The target was 1,2-phenylacetyl-CoA epoxidase, subunit D, or a domain of it.

Target sequence: MDVSKLNEKEKAVYDALAKVIDPELGVSLIDLGLIYKIDVDDQGVCKINWTLTTMGCPIIDVLTGSIYEAAMSIDGIKKCETKLVYYPQWTPDKMSREARMLLGIHL

Starting minibinder sequence: GIRFLLRRIRRLPNGNLLVYMEFEMERKDGTLGIIRYTAEVSKDADGFVDAPIRLENPDPDITDEIFEEMYWQAIMSAVKAWRQ

In silico complex, binder last:
């Protein structure tokens, strides 16, 4: 996702998602590289594609709800549609440098 | 796809985690195979992680791309376990 191309509402959603923490890893969804797409149309419909660090994750419902609430907290968002996707495959190099340092992983 | 399953993690005396994994794949002949493997996940003092893999049953249809998925799924399962 190219952050420089986000419109004003998409950027606000992005900033809200940066505060949503994966409870298994203690790192934000943005820093983990788990948010693949944020799209807010002129009707206030927000569409978010997101993924997981491991398959079979037991907290999918918790993360889905947190993503939804973060998006709906932004003025001008009327509806939020989240989509869990598995392509492209998530890899640790999608994490920010800060996330890798927090988790103690070098690539 | 959503085919990887964490079966078990065992903490070894040397501090490494032995991660037991399985996944389902479609073979070239169209049949489904369940692949089971272990990975011994280690992290050195500089933070470099390694996960040597041992297959319980070798399968010639495992590609390099599938093997890379196996590797990272085991590593991230171990990272989650270290934080618990």
């Amino acid at each position: 996702m190219d952050v420089s191309k986000l419109n004003e509402k998409e950027k606000a959603v992005y900033d809200a998602l940066a505060k949503v923490i994966d409870p298994e890893l203690g790192v934000s969804l943005i820093d983990l590289g788990l948010i693949y797409k944020i799209d807010v149309d002129d009707q206030g419909v927000c569409k978010i594609n997101w993924t997981l660090t491991t398959m079979g994750c037991p907290i999918i419902d918790v993360l889905t709800g947190s993503i939804y609430e973060a998006a709906m907290s932004i003025d001008g968002i009327k509806k939020c549609e989240t989509k869990l996707v598995y392509y492209p495959q998530w890899t640790p190099d999608k994490m920010s440098r800060e996330a890798r340092m927090l988790l103690g992983i070098h690539l | 796809g959503i085919r990887f399953l964490l079966r078990r993690i065992r903490r070894l005396p040397n501090g490494n985690l032995l991660v037991y994994m399985e996944f389902e794949m479609e073979r070239k002949d169209g049949t489904l195979g369940i692949i089971r493997y272990t990975a011994e996940v280690s992290k050195d003092a500089d933070g470099f992680v390694d996960a040597p893999i041992r297959l319980e049953n070798p399968d010639p249809d495992i590609t390099d791309e599938i093997f890379e998925e196996m590797y990272w799924q085991a590593i991230m399962s171990a990272v989650k376990a270290w934080r618990q």

All structures here were modeled, and every effect on binding is an estimate that has not been tested by experiment.

The first design carried Asp64Glu, in the binder's helix, where the aspartate made no steady contact with the target. The substitution was predicted to be harmless but brought no gain, so the starting design remained the parent, the one to be edited and compared against. Glutamate found no partner either, and probably just held the same charge a little farther out.

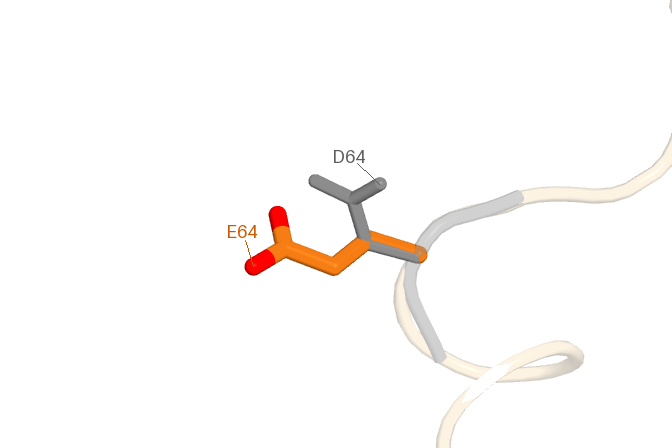
Asp64Glu, with the old binder laid onto the new pose and no target residue nearby; close-ups show old side chains in gray, new ones in orange and target residues in blue. The close-ups each come from a single predicted structure, whose polar contacts are dashed; the text follows the consensus of the predictions, so the two can differ.

Asp46Phe, Gly47Met and Lys80Arg came together. The binder's loop residue Asp46 and strand residue Gly47 both hydrogen-bonded to the target's His106 through backbone atoms. Lys80, on the helix, lay against the target's Glu24 and Leu25, forming a salt bridge with Glu24 and hydrogen bonds with Thr53 and Thr54. Predicted affinity was much lower, and the complex could not be modeled reliably. Two separate polar attachments may have been disturbed, but no single substitution could be blamed.

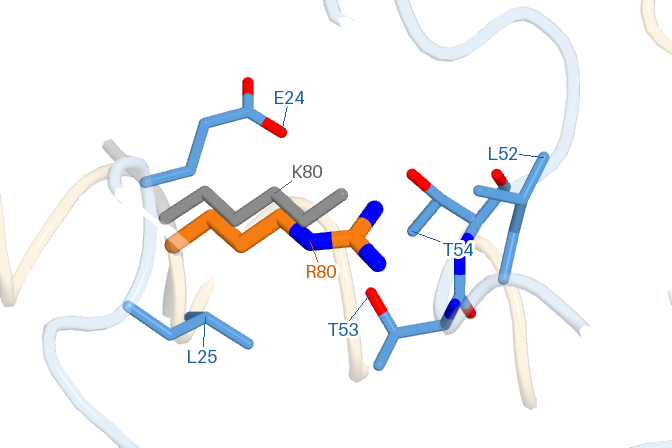
Lys80Arg overlaid on the parent's pose, with the target's Glu24, Leu25, Leu52, Thr53 and Thr54.

Asp46Arg reversed the charge of the loop residue bonded to the target's His106. The calculation disfavored it, and the binder's placement became uncertain. Aspartate often stabilizes turns, so it may have shaped this loop in a way that neither arginine nor phenylalanine could.

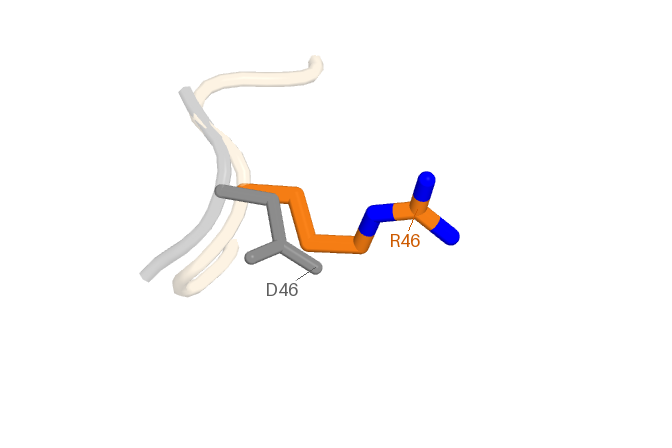
Asp46Arg, with no target residue close enough to draw.

Trp72Arg replaced a helix residue whose ring rested on the target's Pro92 and Leu107. This was predicted to be very harmful, and no dependable binding mode emerged. Proline and leucine offer a nonpolar surface well suited to a broad indole ring, and a flexible, charged arginine was probably a poor cover for it.

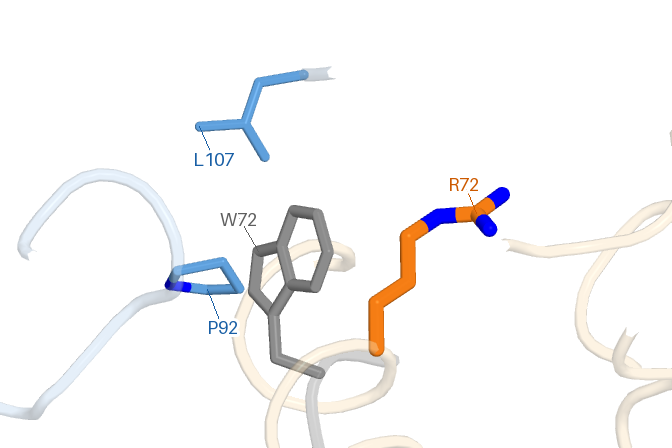
Trp72Arg overlaid on the parent's pose, beside the target's Pro92 and Leu107.

Near the end of the helix, Arg83Val changed a residue that hydrogen-bonded to the backbone of the target's Leu25 and leaned on Leu25 and Leu103. Predicted affinity fell sharply, leaving the pose unresolved. Arginine can lay its aliphatic stem against leucines while its tip bonds to a carbonyl. Valine is short and has no side-chain donor, which likely explained the loss.

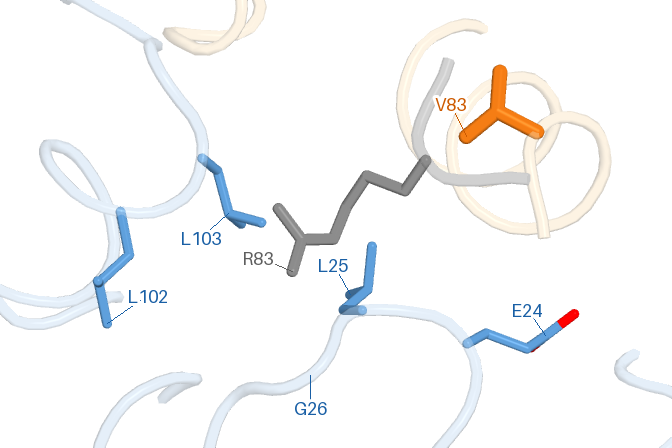
Arg83Val overlaid on the parent's pose, near the target's Glu24, Leu25, Gly26, Leu102 and Leu103.

Lys43Phe and Lys80Phe exchanged two binder lysines for aromatic rings. Lys43, on a strand, only grazed the target's Leu103 and Gly104, whereas Lys80 engaged Glu24, Leu25, Thr53 and Thr54. The pair was strongly disfavored by the calculation and gave no trustworthy complex. Phenylalanine cannot supply the salt bridge or hydrogen bonds of Lys80, though the change at 43 may also have contributed.

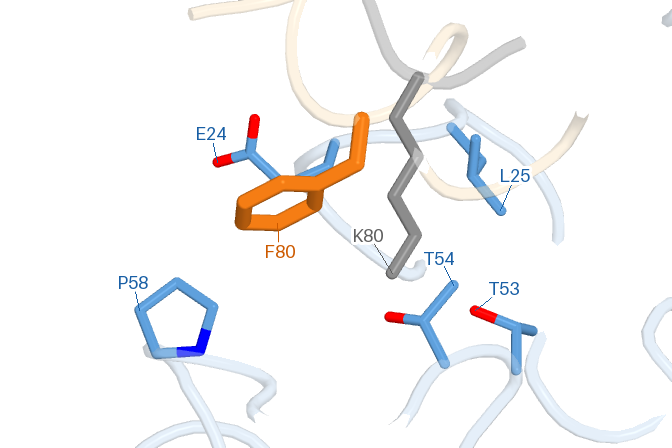
Lys80Phe with the target's Glu24, Leu25, Thr53, Thr54 and Pro58.

Gly1Met was combined with Arg83Ala. The binder's terminal glycine brushed the target's Tyr86, and Arg83 contacted Leu25 and Leu103. Predicted affinity was far lower, with no well-defined pose. Alanine, like valine, gives up the arginine's reach and hydrogen bonding, making it the likelier cause, although the methionine was not tested separately.

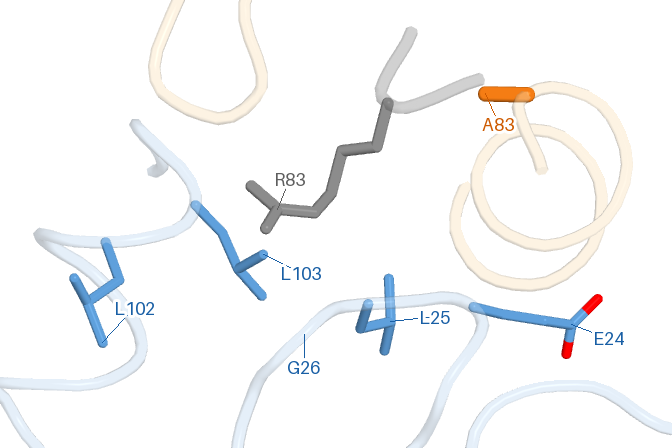
Arg83Ala overlaid on the parent's pose, near the target's Glu24, Leu25, Gly26, Leu102 and Leu103.

Another design paired Lys43Ile, at the fringe of the target's Leu103 and Gly104, with Glu69Asp, at a helix position that lay against the target's Gln89. Together they were predicted to be very harmful, and the model did not settle on a binding mode. The shorter aspartate might have fallen short of Gln89, but its effect could not be separated from that of the isoleucine.

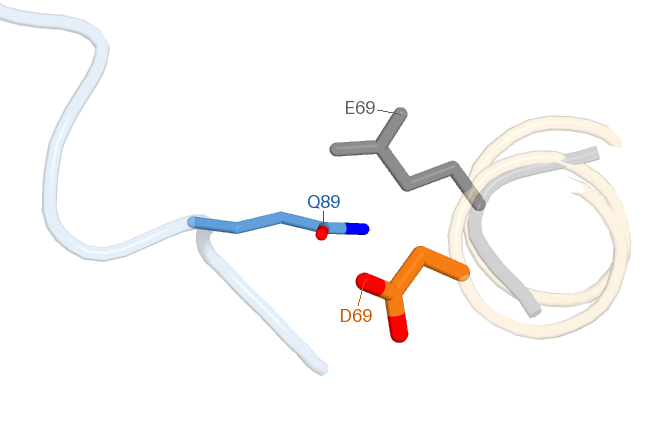
Glu69Asp overlaid on the parent's pose, beside the target's Gln89.

Phe48Tyr added a hydroxyl to a binder strand residue whose ring sat against the target's His106. Predicted affinity was lower, and the pose was in doubt. The hydroxyl may have been crowded or left without a hydrogen-bonding partner, although there were no reliable new contacts to confirm this.

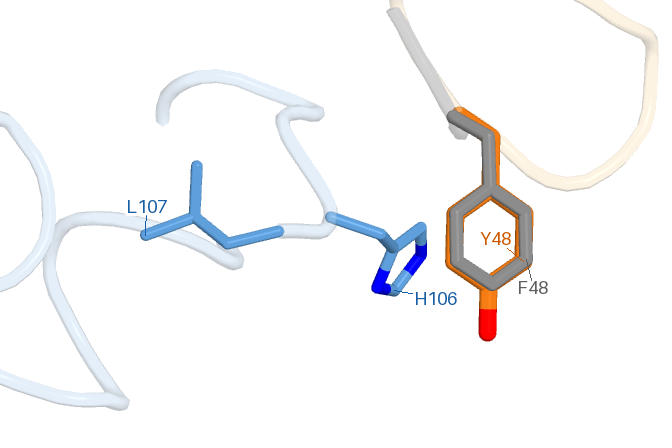
Phe48Tyr beside the target's His106 and Leu107.

Lys43Leu altered only the binder lysine that skimmed the target's Leu103 and Gly104. The calculation disfavored it heavily and could not place the binder with confidence. Such light contact did not explain so large an effect. All three hydrophobic replacements here had appeared in poorly scoring designs, suggesting that the lysine's charge or polarity mattered. It also meant that the earlier paired results said little about Lys80Phe or Glu69Asp individually.

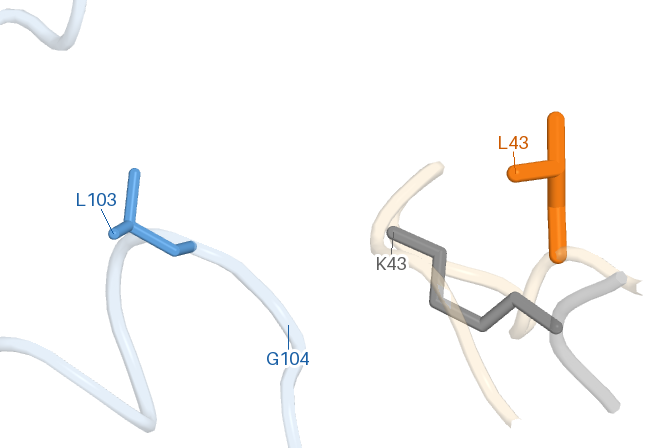
Lys43Leu overlaid on the parent's pose, near the target's Leu103 and Gly104.

On the binder's first strand, Phe4Trp enlarged a ring that packed against the target's Met55. Predicted affinity was higher, and this design became the parent. Trp4 kept the Met55 contact, while the binder's Arg7 gained a hydrogen bond to the Met55 backbone and its Gln73 now packed against Thr54 and Met55. The benefit seemed to come from a closer fit of the surrounding residues against this target loop.

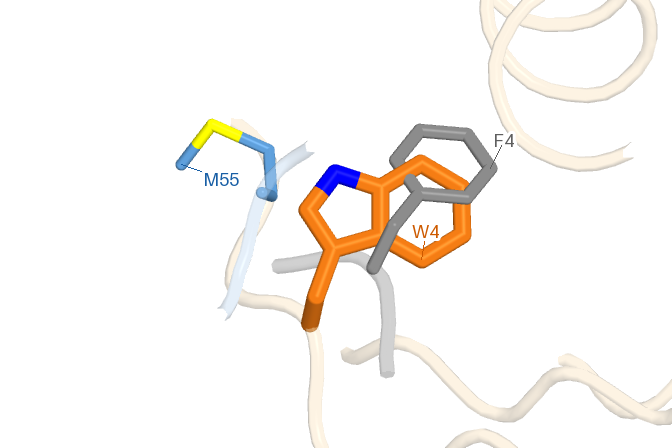
Phe4Trp against the target's Met55.

Glu68Pro placed a proline in the binder's helix, at a residue in only marginal contact with the target's Gln89. It was predicted to be very harmful. Pro68 made no steady contact, and a new one between the binder's Ile75 and the target's Leu107 did not compensate. Proline lacks the amide hydrogen that a helix needs, so it may have distorted the segment carrying Glu69, Trp72 and Gln73.

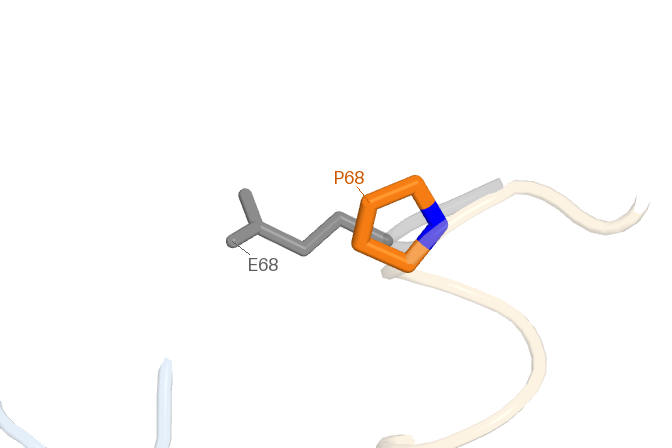
Glu68Pro, with no target residue close enough to draw.

Met76Gln changed a helix residue nestled against the target's Leu25 and Trp90. Predicted affinity dropped steeply, and no credible pose was found. Glutamine is close to methionine in length, so the likely problem was polarity: an amide is costly to bury between a leucine and a tryptophan.

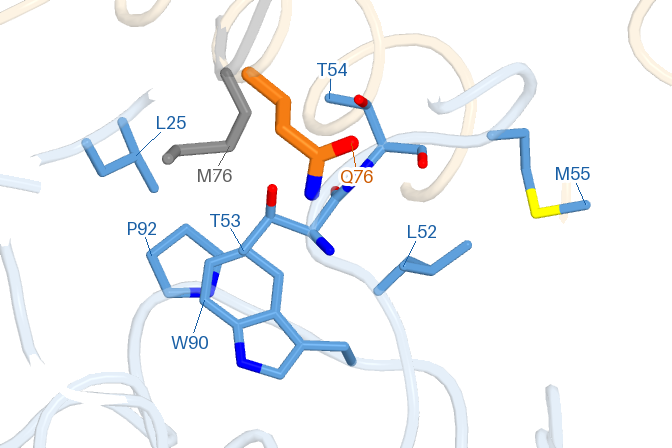
Met76Gln overlaid on the parent's pose, among the target's Leu25, Leu52, Thr53, Thr54, Met55, Trp90 and Pro92.

Arg83Met replaced the binder arginine that, in this parent, hydrogen-bonded to the backbones of the target's Glu24 and Leu25 and packed against Leu25 and Leu103. It was strongly disfavored by the calculation, and the binding mode became uncertain. Methionine preserves much of the long nonpolar stem. Taken with valine and alanine, this pointed to the charged, hydrogen-bonding tip as the important feature.

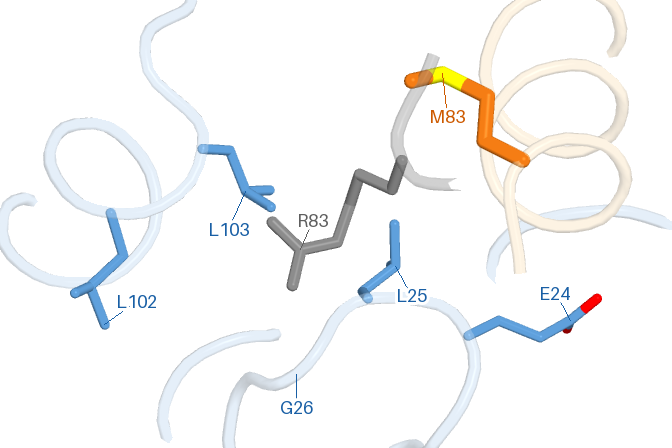
Arg83Met overlaid on the parent's pose, near the target's Glu24, Leu25, Gly26, Leu102 and Leu103.

Gly47Tyr introduced a ring where the binder's backbone paired with that of the target's His106. Predicted affinity was much lower, with no reliable model of the complex. Glycine permits close approach and unusual backbone angles, and a large side chain may have prevented either. The earlier design containing Gly47Met was consistent with that reading.

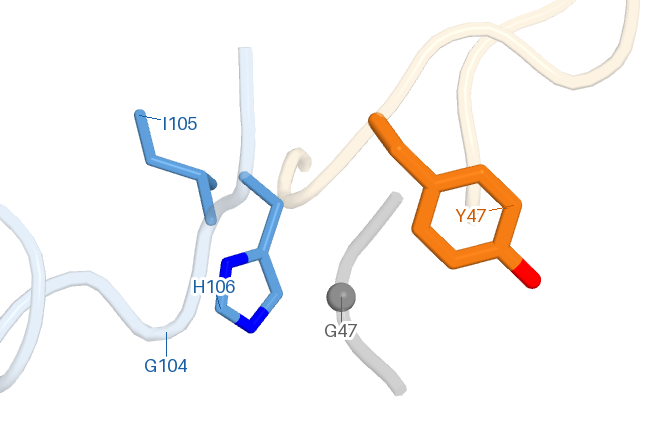
Gly47Tyr overlaid on the parent's pose, beside the target's Gly104, Ile105 and His106.

Ile53Met, on a binder strand, came with Met70Leu, on the helix. Neither original residue had a steady target contact. The pair was predicted to be helpful and was carried forward. The new residues also stayed off the target, but the binder's Ile2 and Phe23 now packed against Met55, and its Trp4 reached Gly56. Repacking within the binder may have seated it better on that loop, though neither substitution could be credited alone.

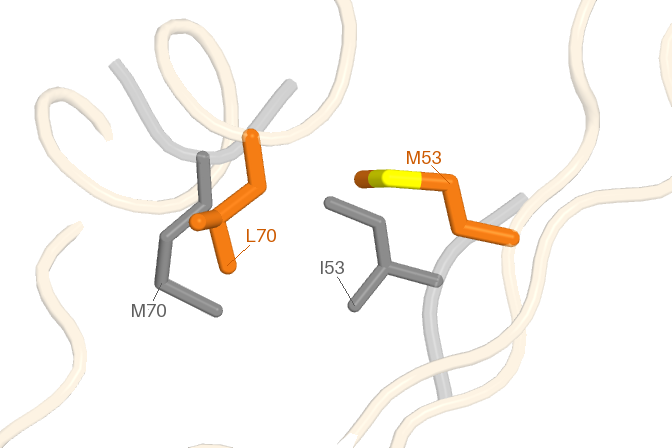
Ile53Met and Met70Leu, with no target residue close enough to draw.

Trp4Phe restored the original residue at a binder position now touching the target's Met55 and Gly56. The calculation favored it, making this the new parent. Phe4 retained both contacts, so these did not explain the gain. Tryptophan had been preferred before positions 53 and 70 changed, suggesting that the best ring size depended on the packing around it.

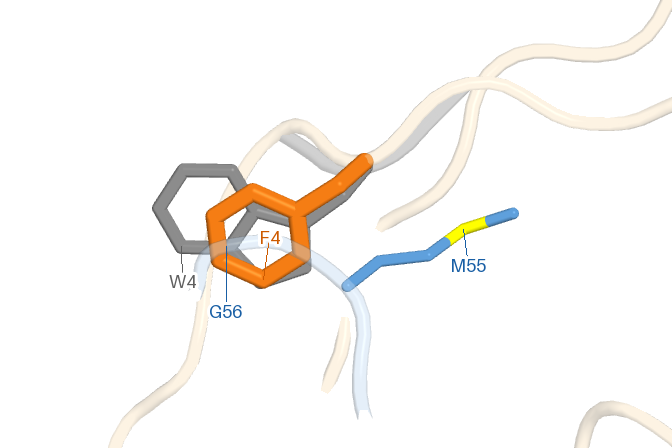
Trp4Phe against the target's Met55 and Gly56.

Ser42Thr, Pro52Tyr and Val79Ile were made together. The binder's strand residues Ser42 and Pro52 had no steady target contacts, while Val79, on the helix, touched only the target's Leu103 in this parent. Predicted affinity rose, and all three were kept. Thr42 and Tyr52 made no steady contacts either, but Ile79 reached Leu25, Leu103 and Ile105. Its extra carbon plausibly filled this hydrophobic patch better, although the strand substitutions could have helped through the fold.

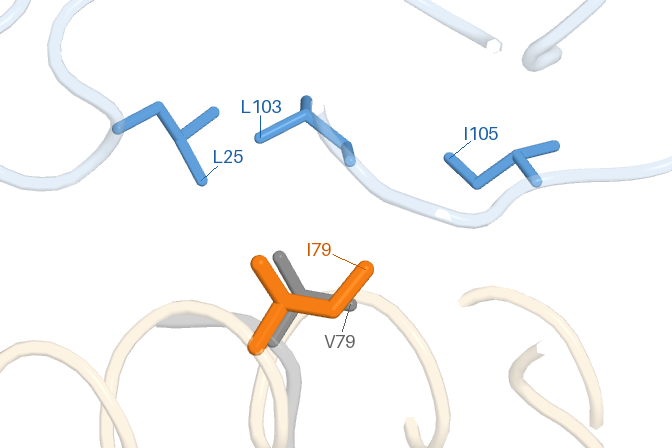
Val79Ile among the target's Leu25, Leu103 and Ile105.

Ile2Asn changed a residue in the binder's N-terminal loop that packed against the target's Met55. It was predicted to be very harmful. Asn2 touched Met55 and Tyr86, and the binder's Gln73 gained a hydrogen bond to the Thr53 backbone. However, the binder's Phe4 lost Gly56, and its Arg7 lost both hydrogen bonds to the backbones of Met55 and Gly56. A polar residue beside the methionine apparently loosened the first strand's hold on this loop.

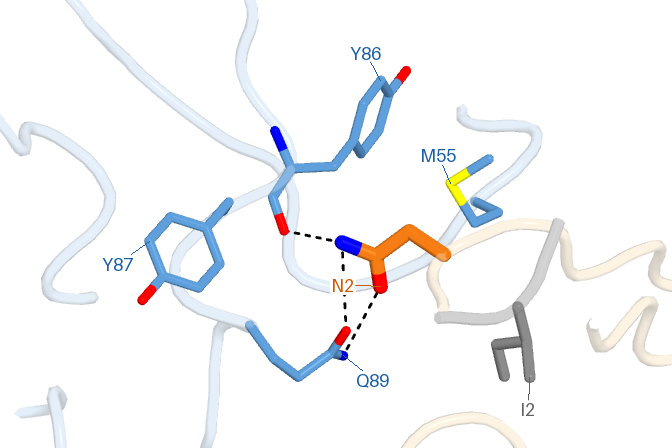
Ile2Asn, with the old binder laid onto the new pose, near the target's Met55, Tyr86, Tyr87 and Gln89.

The best design overall carried Ser42Thr, Pro52Tyr, Ile53Met, Met70Leu and Val79Ile, with position 4 back at phenylalanine. Its interface was modeled with confidence, and its predicted affinity was far higher than that of the starting design.

Final minibinder sequence: GIRFLLRRIRRLPNGNLLVYMEFEMERKDGTLGIIRYTAEVTKDADGFVDAYMRLENPDPDITDEIFEELYWQAIMSAIKAWRQ

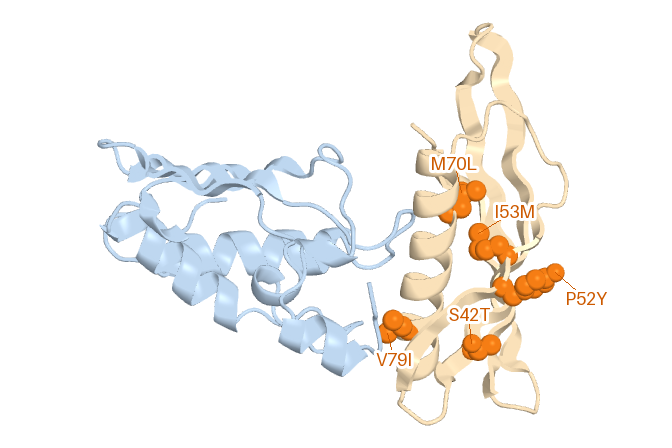
The final complex, with the target in pale blue, the binder in pale orange and side chains that differ from the start as orange spheres.

Against this target, the predictions favored a binder helix with a hydrophobic face: tryptophan at 72 for the target's Pro92, Ile105 and Leu107, methionine at 76 for Leu25, Trp90 and Ile105, and probably isoleucine at 79 for Leu25, Leu103 and Ile105. Long basic residues accompanied it, with Arg83 bonding to the backbones of the target's Glu24 and Leu25, and Lys80, never varied alone, engaging Glu24, Thr53 and Thr54.

Around the target's Met55, the favored arrangement was nonpolar packing from the binder's Ile2, Phe4 and Phe23, with Arg7 and Gln73 bonding to that loop's backbone. Elsewhere, the binder's Phe48 lay against His106, Val49 paired its backbone with Gly104, and Glu69 met Gln89. The calculations argued against polar residues at binder positions 2, 72 and 76, nonpolar ones at 43 and 83, proline at 68, a hydroxyl on Phe48, and bulky replacements for Asp46 or Gly47, even though those two made no steady target contact in the final model.